User: How does this starting nanobody sit on its target, the bacterial divalent-cation tolerance protein CutA?

Target: MDPSFVVYVSVGSEQESLTIARTLVEERLAACVNLLPQIRSVYRWEGKICDEPEYYLIIKTRQSLFGALQERIRALHSYDVPEIIALPIVEGLHAYLEWIKQETAEPT

Starting design: QLQLVESGGGLVQAGGSMRLSCAASGSVRAYKRGWHRQAPGKQRELVAAISYLFTYLDDSVKGRFTISRDNTKNTVYLQMNSLKVEDTAVYYCARLWFNYDAADYWGQGTQVTVSS

In silico complex, binder last:
Amino acid sequence: MDPSFVVYVSVGSEQESLTIARTLVEERLAACVNLLPQIRSVYRWEGKICDEPEYYLIIKTRQSLFGALQERIRALHSYDVPEIIALPIVEGLHAYLEWIKQETAEPT
Amino acid sequence: QLQLVESGGGLVQAGGSMRLSCAASGSVRAYKRGWHRQAPGKQRELVAAISYLFTYLDDSVKGRFTISRDNTKNTVYLQMNSLKVEDTAVYYCARLWFNYDAADYWGQGTQVTVSS
Repeated sequence: MDPSFVVYVSVGSEQESLTIARTLVEERLAACVNLLPQIRSVYRWEGKICDEPEYYLIIKTRQSLFGALQERIRALHSYDVPEIIALPIVEGLHAYLEWIKQETAEPT
Repeated sequence: QLQLVESGGGLVQAGGSMRLSCAASGSVRAYKRGWHRQAPGKQRELVAAISYLFTYLDDSVKGRFTISRDNTKNTVYLQMNSLKVEDTAVYYCARLWFNYDAADYWGQGTQVTVSS
């Protein structure tokens, strides 16, 4: 069993977002990365409410690759502790889920 | 906009110690940061880097330099011990990304001169 995962990552700039997205697909750590051009991130940091524009990556991959994917994103990312969270894809078009499997590296 | 300011450079005799500071302002984000140095007639080279879980030190400075940070001051430090004349350079702080292959938001640099 190796369910498909959707992974969310926030990024501070378009250049960095595109670089990360391209790298993950090229290295077959992800089958697809969607880039949302601008989001607003509202959060508490050191006692203050912060509100910043960011970019958001929606990454499709396999559960077995999440460890390697996470480590690669941490290495590429400019943030000290980047947002990297995953949800399992519980249902999807069968052909699409098989495509994710075909376009990602075999797990180690 | 992120701004990085170095301080702590100067003249020191060989075998001595010095601590450089890199203060960040203009952004609430904690970024990976590191130190490059440029000796006269040489290319700028990465010396040390720090992130939440990892530190990097170039082989030429391992055992002599340490890198650390103080999150409350948003400041990164480079402690340089057992300094050699070969450590003479301008030291630059920068934000690092892309597995340390990309550096930007460079500080103005601080001169370190090690005399024999």

Advisor: In CDR1, Arg29 forms salt bridges with target Glu52 and Glu54, while Lys32 hydrogen-bonds to the backbone of target Arg74, Ala75, His77 and Ser78. Binder Ala30, Tyr52 in CDR2 and framework Arg69 converge on target Asp80. In CDR3, Trp97 and Phe98 lie against the target's helices. Numbering is sequential along each chain. All structures and binding outcomes here are computed predictions, not measurements.

User: Is the Lys32→Phe, Phe54→Asp variant predicted to bind more tightly than the starting design?

Advisor: No, less tightly. No reliable pose emerges. Binder position 54 has no steady contact to lose, so a likely cause is that phenylalanine cannot replace Lys32's side-chain hydrogen bonds.

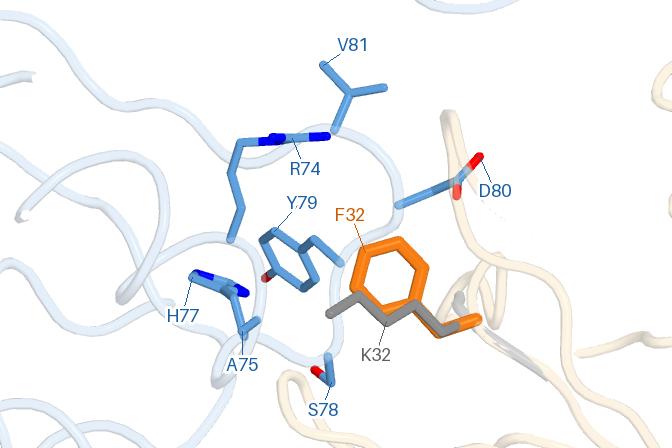
Lys32→Phe overlaid on the earlier pose, with the old side chain gray, the new one orange, and target residues including Arg74, His77 and Ser78 blue. Only one of the repeated predictions is pictured each time, with dashes for its possible hydrogen bonds; only those that persist from model to model count as bonds in the text.

User: Does Arg29→Val with Arg95→Tyr improve complementarity at the interface?

Advisor: No, predicted binding worsens. The placement is uncertain, but valine cannot keep Arg29's salt bridges, and tyrosine may disturb Arg95's packing against target Ser78.

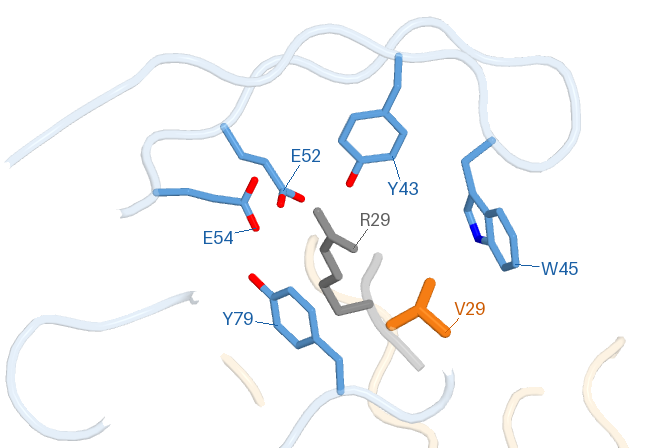
Arg29→Val overlaid on the earlier pose, near target Glu52 and Glu54.

User: Any binding benefit from Ala30→Arg with Tyr31→Gln?

Advisor: None. The pair is a predicted liability. Binder Tyr31 rests on target Ser78 and Tyr79, and Ala30 bonds to target Asp80 through their backbones. Both contacts may suffer, though the new geometry is unclear.

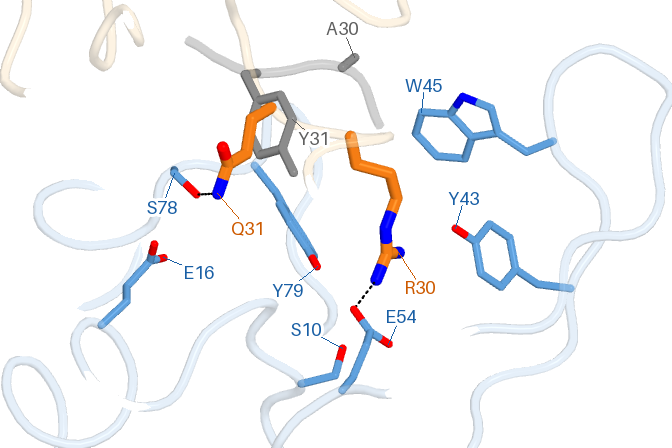
Ala30→Arg and Tyr31→Gln with target Tyr43, Ser78 and Tyr79.

User: Is the Tyr31→Phe, Tyr52→Ser variant a poorer binder than the running best?

Advisor: No, it is predicted to be about equivalent. Phe31 loses most of the tyrosine's packing. Ser52 trades packing on target Asp80 and Val81 for another hydrogen bond to Asp80, and binder Leu53 reaches target Arg74. These changes may cancel, and neither mutation is kept.

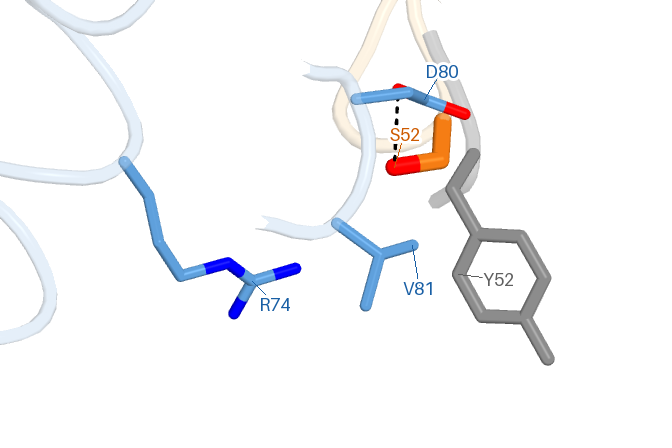
Tyr52→Ser beside target Arg74, Asp80 and Val81.

User: Does Ala30→Leu with Tyr31→Gln reduce affinity?

Advisor: No, predicted affinity stays about level. Without a dependable pose, the contacts cannot explain why removing Tyr31's ring is tolerated here. The starting design remains the running best.

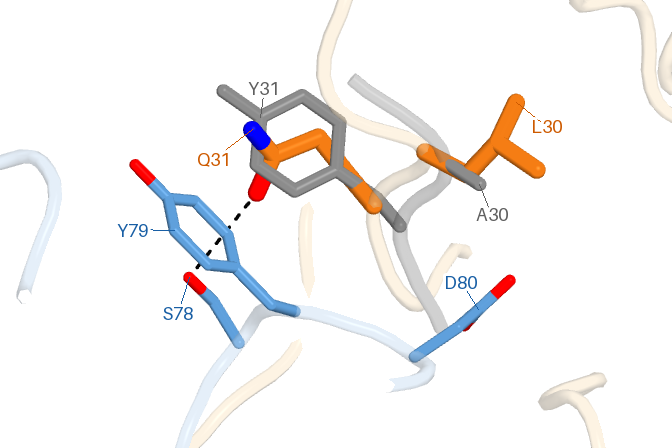
Ala30→Leu and Tyr31→Gln with target Ser78, Tyr79 and Asp80.

User: Does the Lys32→Ile, Trp97→Arg variant bind more tightly than the running best?

Advisor: No, less tightly in the prediction. Its position is unresolved, but isoleucine lacks Lys32's hydrogen-bonding amine, and arginine may poorly replace Trp97's broad ring against target Gln15, Glu16, Thr19 and Ser78.

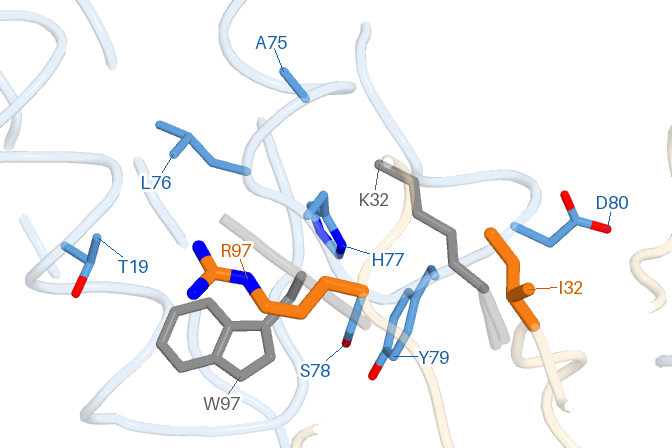
Lys32→Ile and Trp97→Arg with target Thr19, His77 and Ser78.

User: Do Val28→Phe, Arg95→Tyr, Trp97→Ser and Phe98→Lys improve complementarity?

Advisor: No, modelled binding worsens. No clear pose forms. Removing both CDR3 rings that meet target Thr19 may cost packing, though the four effects cannot be separated.

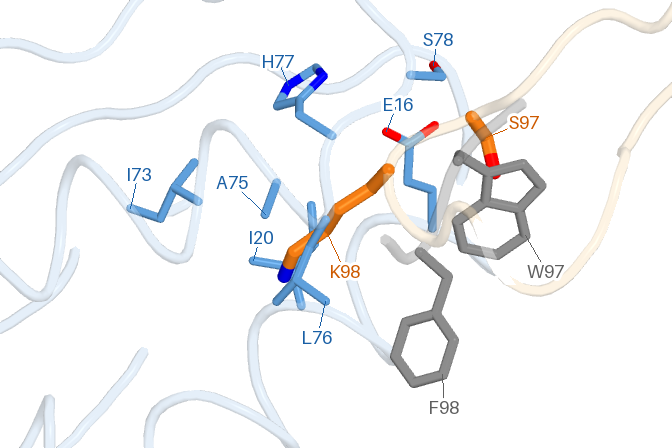
Trp97→Ser and Phe98→Lys overlaid on the earlier pose, near target Glu16 and Leu76.

User: Any benefit from Arg29→Ile, Ala30→Lys, Leu96→Thr and Phe98→Leu?

Advisor: None. The set is predicted to hurt binding. The arrangement is uncertain, but uncharged isoleucine cannot pair with target Glu52 and Glu54 as Arg29 does, which plausibly contributes.

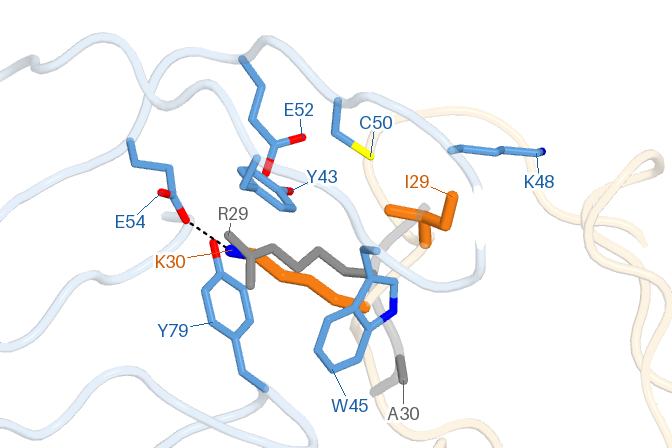
Arg29→Ile and Ala30→Lys with target Tyr43, Glu52 and Glu54.

User: Is the Tyr52→Lys, Phe54→Pro, Arg95→Ser, Asn99→Pro variant a poorer binder?

Advisor: Yes, it is predicted to be poorer. It has no settled placement. Proline lacks an amide hydrogen and restricts loop shape, so it may disrupt the backbone bond between binder Asn99 and target Ala75.

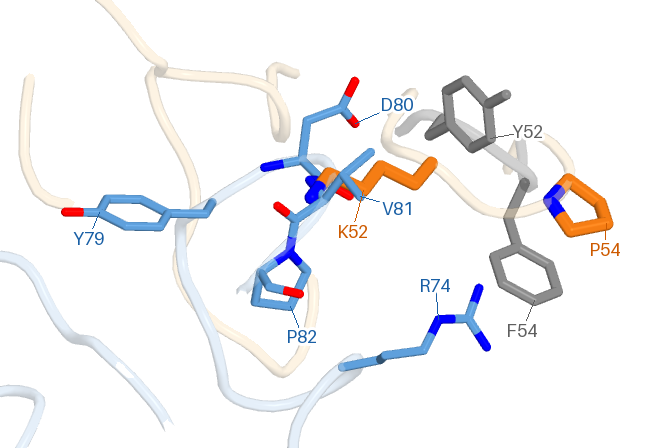
Tyr52→Lys and Phe54→Pro overlaid on the earlier pose, near target Asp80 and Val81.

User: Do Ala30→Ser, Ser51→Gly, Tyr52→Ser and Phe54→Gly reduce affinity?

Advisor: No, they raise predicted affinity, giving a new running best. Ser52 adds hydrogen bonds to target Asp80's side chain and backbone, and binder Leu53 settles against target Arg74 and Ala75. A slimmer CDR2 may fit more closely. Ser52 also appears in an earlier neutral pair, so its context probably matters.

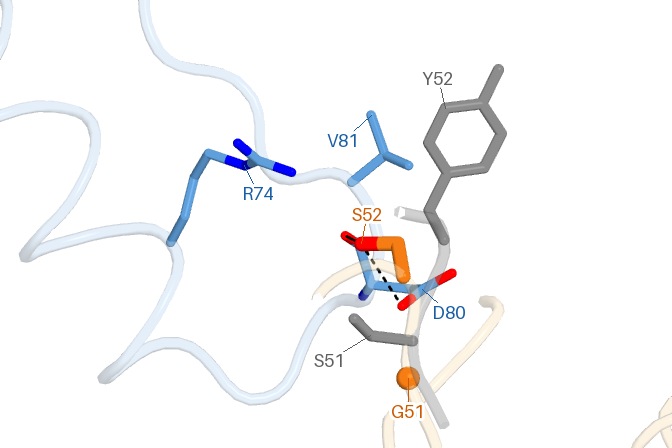
Tyr52→Ser and Ser51→Gly beside target Arg74, Asp80 and Val81.

User: Does the Lys32→His, Leu96→His variant bind more tightly than that design?

Advisor: No, it is expected to bind far less tightly. The pose is unreliable. Binder Leu96 only grazes target Ser78, so suspicion falls on position 32, where histidine is probably too short for lysine's bonds.

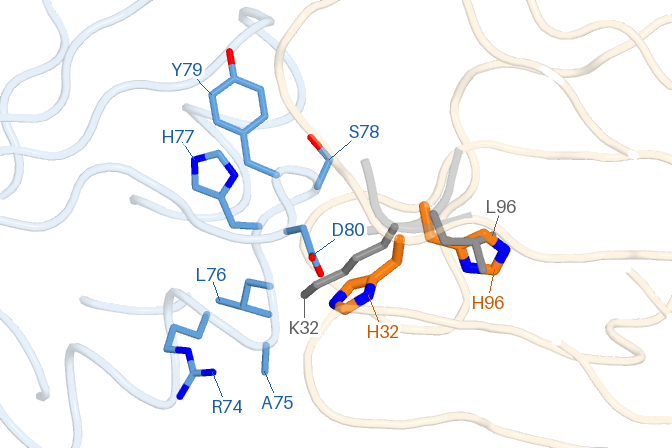
Lys32→His and Leu96→His overlaid on the earlier pose, near target Arg74, His77 and Ser78.

User: Does Val28→Gly with Trp97→Phe improve complementarity?

Advisor: No, computed binding worsens. Gly28 keeps the backbone bond to target Trp45 but loses packing on Trp45 and Cys50. Phe97 retains target Glu16 and Ser78 but gives up Gln15 and Thr19. The thinner packing may explain the decline.

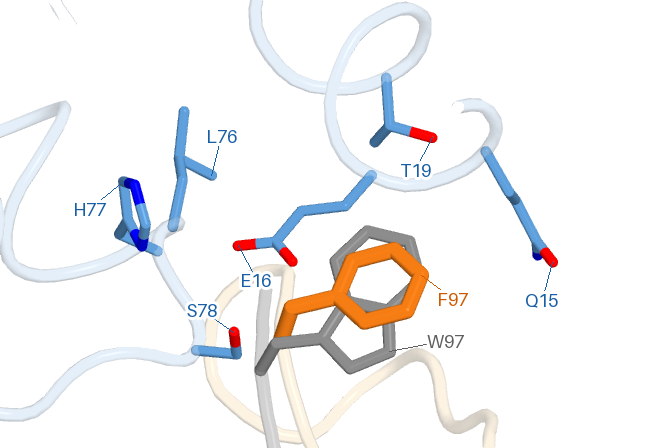
Trp97→Phe with target Gln15, Glu16, Thr19 and Ser78.

User: Any binding benefit from Val28→Lys with Phe98→Gly?

Advisor: No real benefit or harm is predicted, and neither is kept. Lys28 still lies against target Trp45 but nears the like charge of target Lys48. Gly98 loses the ring's packing yet keeps its backbone bond to target Leu76. New hydrogen bonds from binder Arg29 and Ser30 may offset the losses.

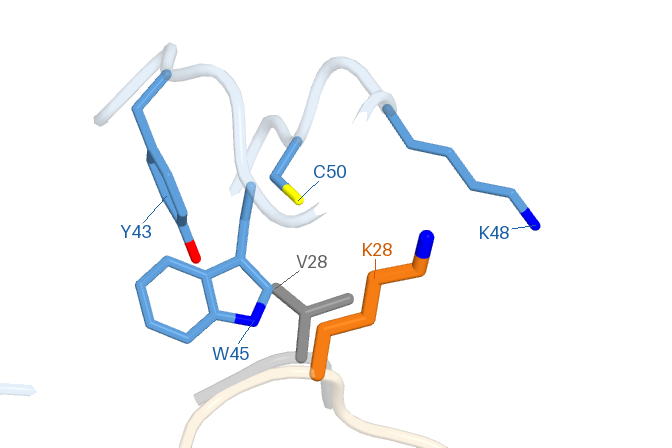
Val28→Lys with target Trp45, Lys48 and Cys50.

User: Is the Ser27→Asn, Gly51→Phe variant a poorer binder?

Advisor: Yes, far poorer by prediction. No trustworthy pose appears. Binder Ser27 has no steady contact, whereas Gly51 sits beside target Asp80, where a bulky ring could crowd or reshape CDR2.

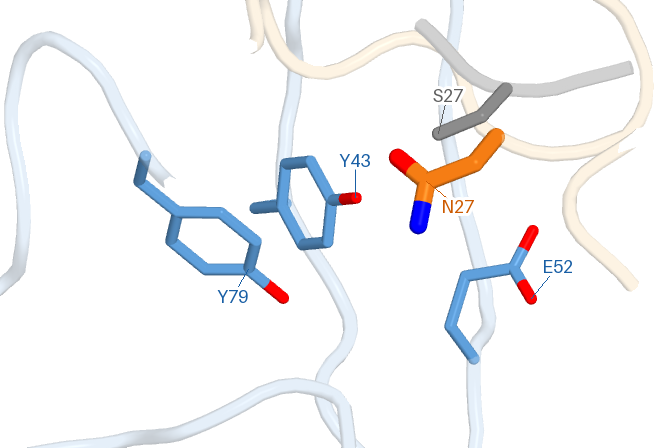
Ser27→Asn with target Tyr43, Glu52 and Tyr79.

User: Does Val28→Gly with Tyr31→Ser reduce affinity?

Advisor: No, predicted affinity rises, and both carry forward. Gly28's backbone bonds to target Tyr43 instead of Trp45. Both positions shed packing, and binder Lys32 and Ser52 each lose a hydrogen bond, but Ser27 gains one to target Glu52 and Ser30 to target Asp80. Smaller residues may let CDR1 reseat against these carboxylates.

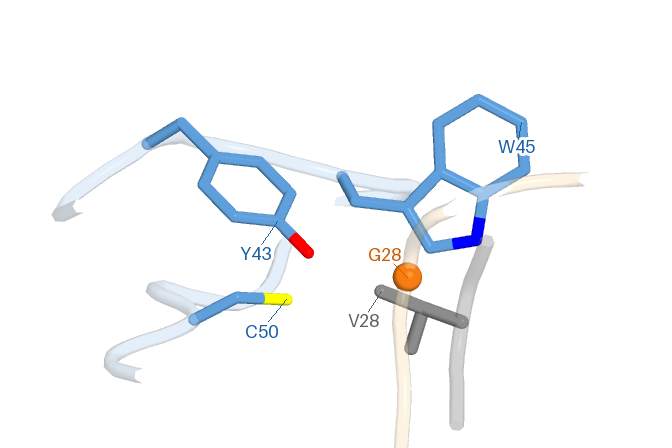
Val28→Gly beside target Tyr43, Trp45 and Cys50.

User: Does the Ser31→Arg, Lys32→Val, Ser52→Gly, Phe98→Met variant bind more tightly?

Advisor: No, far less tightly, as modelled. Its placement is doubtful. Valine cannot supply Lys32's bonds to the backbone of target Arg74 and His77, and glycine removes the hydroxyl beside target Asp80. Both losses probably matter.

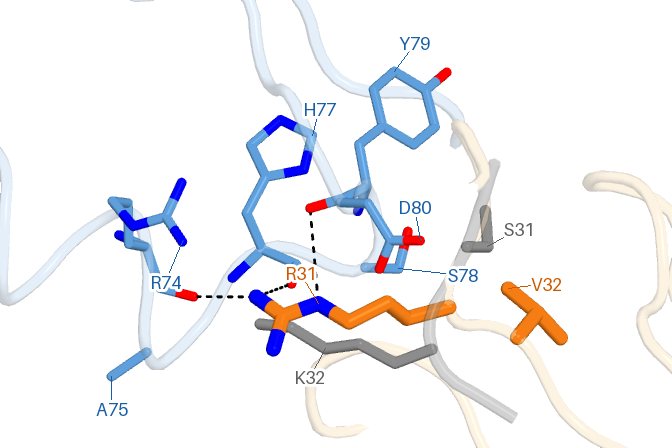
Ser31→Arg and Lys32→Val with target Arg74, His77 and Ser78.

User: Do Ser30→Trp, Gly51→Leu, Ser52→Tyr and Phe98→Met improve complementarity?

Advisor: No, predicted binding worsens. Trp30 loses serine's side-chain bond to target Asp80, and Tyr52 leaves that residue for target Arg74 and Ala75. Met98 preserves phenylalanine's contacts, so the depleted network around target Asp80 is the likelier cause.

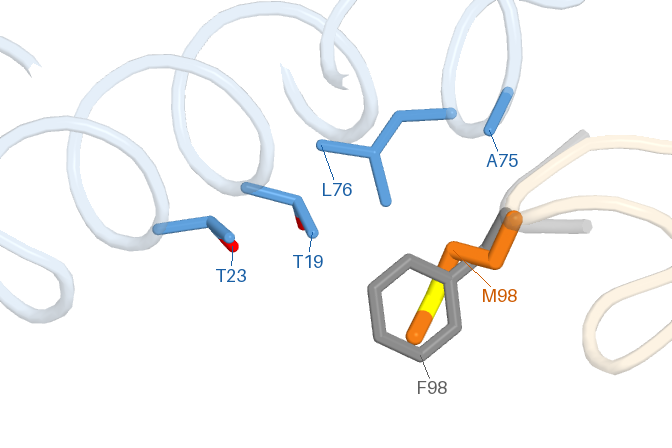
Phe98→Met with target Thr19, Ala75 and Leu76.

User: Any benefit from Ser27→Arg, Lys32→Arg, Gly51→Ser and Leu96→Trp?

Advisor: None. Together they are a large predicted liability. Binder Ser27's bond to target Glu52 may be lost, and arginine's broad tip may not fit where Lys32 does, but there is no firm pose to check this against.

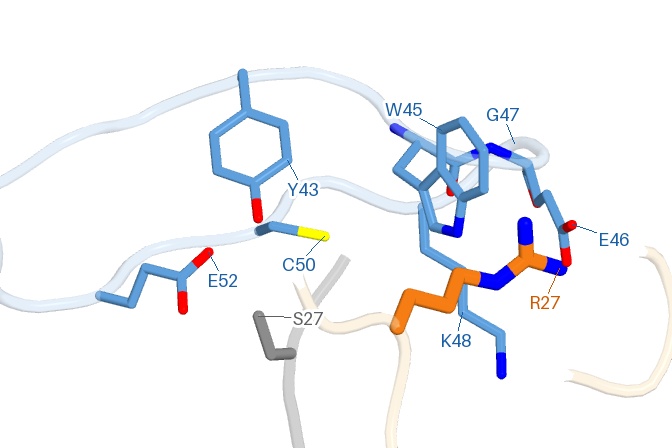
Ser27→Arg overlaid on the earlier pose, near target Trp45, Lys48 and Glu52.

User: Is the Trp97→Phe, Phe98→Ala variant a poorer binder than the running best?

Advisor: No, it is predicted to be better, and both are kept. Phe97 now covers the same target residues as tryptophan, while Ala98 gives up packing but holds the backbone bond to target Leu76. Binder Asp104 gains a hydrogen bond to target Ser13, and binder Ser31 and Lys32 press against target Tyr79 and His77. A less bulky CDR3 may seat more snugly.

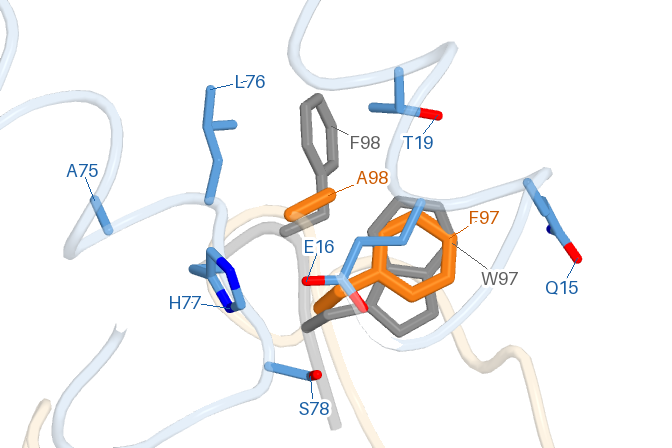
Trp97→Phe and Phe98→Ala with target Gln15, Glu16, Thr19 and Leu76.

User: Which design is best overall?

Advisor: That last variant, predicted to bind far better than the start: QLQLVESGGGLVQAGGSMRLSCAASGSGRSSKRGWHRQAPGKQRELVAAIGSLGTYLDDSVKGRFTISRDNTKNTVYLQMNSLKVEDTAVYYCARLFANYDAADYWGQGTQVTVSS

It carries Val28→Gly, Ala30→Ser, Tyr31→Ser, Ser51→Gly, Tyr52→Ser, Phe54→Gly, Trp97→Phe and Phe98→Ala, and its interface is modelled with confidence.

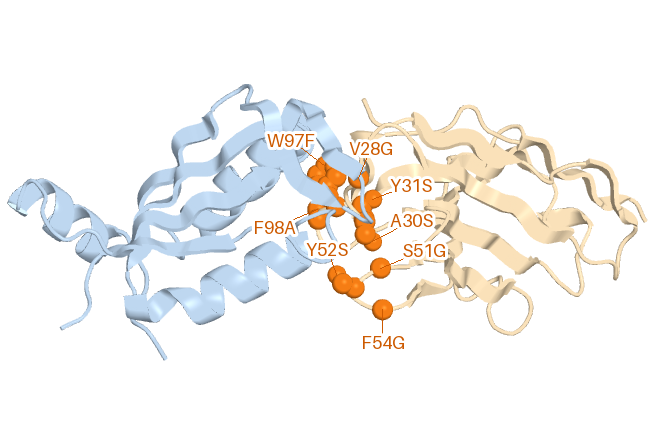
The final complex, with the target pale blue, the binder pale orange and side chains that differ from the start as orange spheres.

User: What does this target want from a binder?

Advisor: The predictions favor keeping two positive anchors: Arg29 against target Glu52 and Glu54, and Lys32 against the target backbone at Arg74 and His77. Every variant replacing either fares worse, even with arginine at 32, although neither is ever changed alone.

Around target Asp80, they favor small hydrogen-bonding side chains at binder positions 30 and 52, alongside Arg69's salt bridge. Small residues at 28, 31, 51 and 54 appear to help the loops settle, and bulk at 51 looks best avoided. In CDR3, they favor an aromatic ring at 97 against the target helix, with backbone bonds from 98 and 99 to target Leu76 and Ala75. Alanine suffices at 98, while proline at 99 looks risky.

These preferences depend on combination: Gly28 and Phe97 lower predicted binding when introduced together, yet each belongs to an improvement when a nearby aromatic residue also shrinks.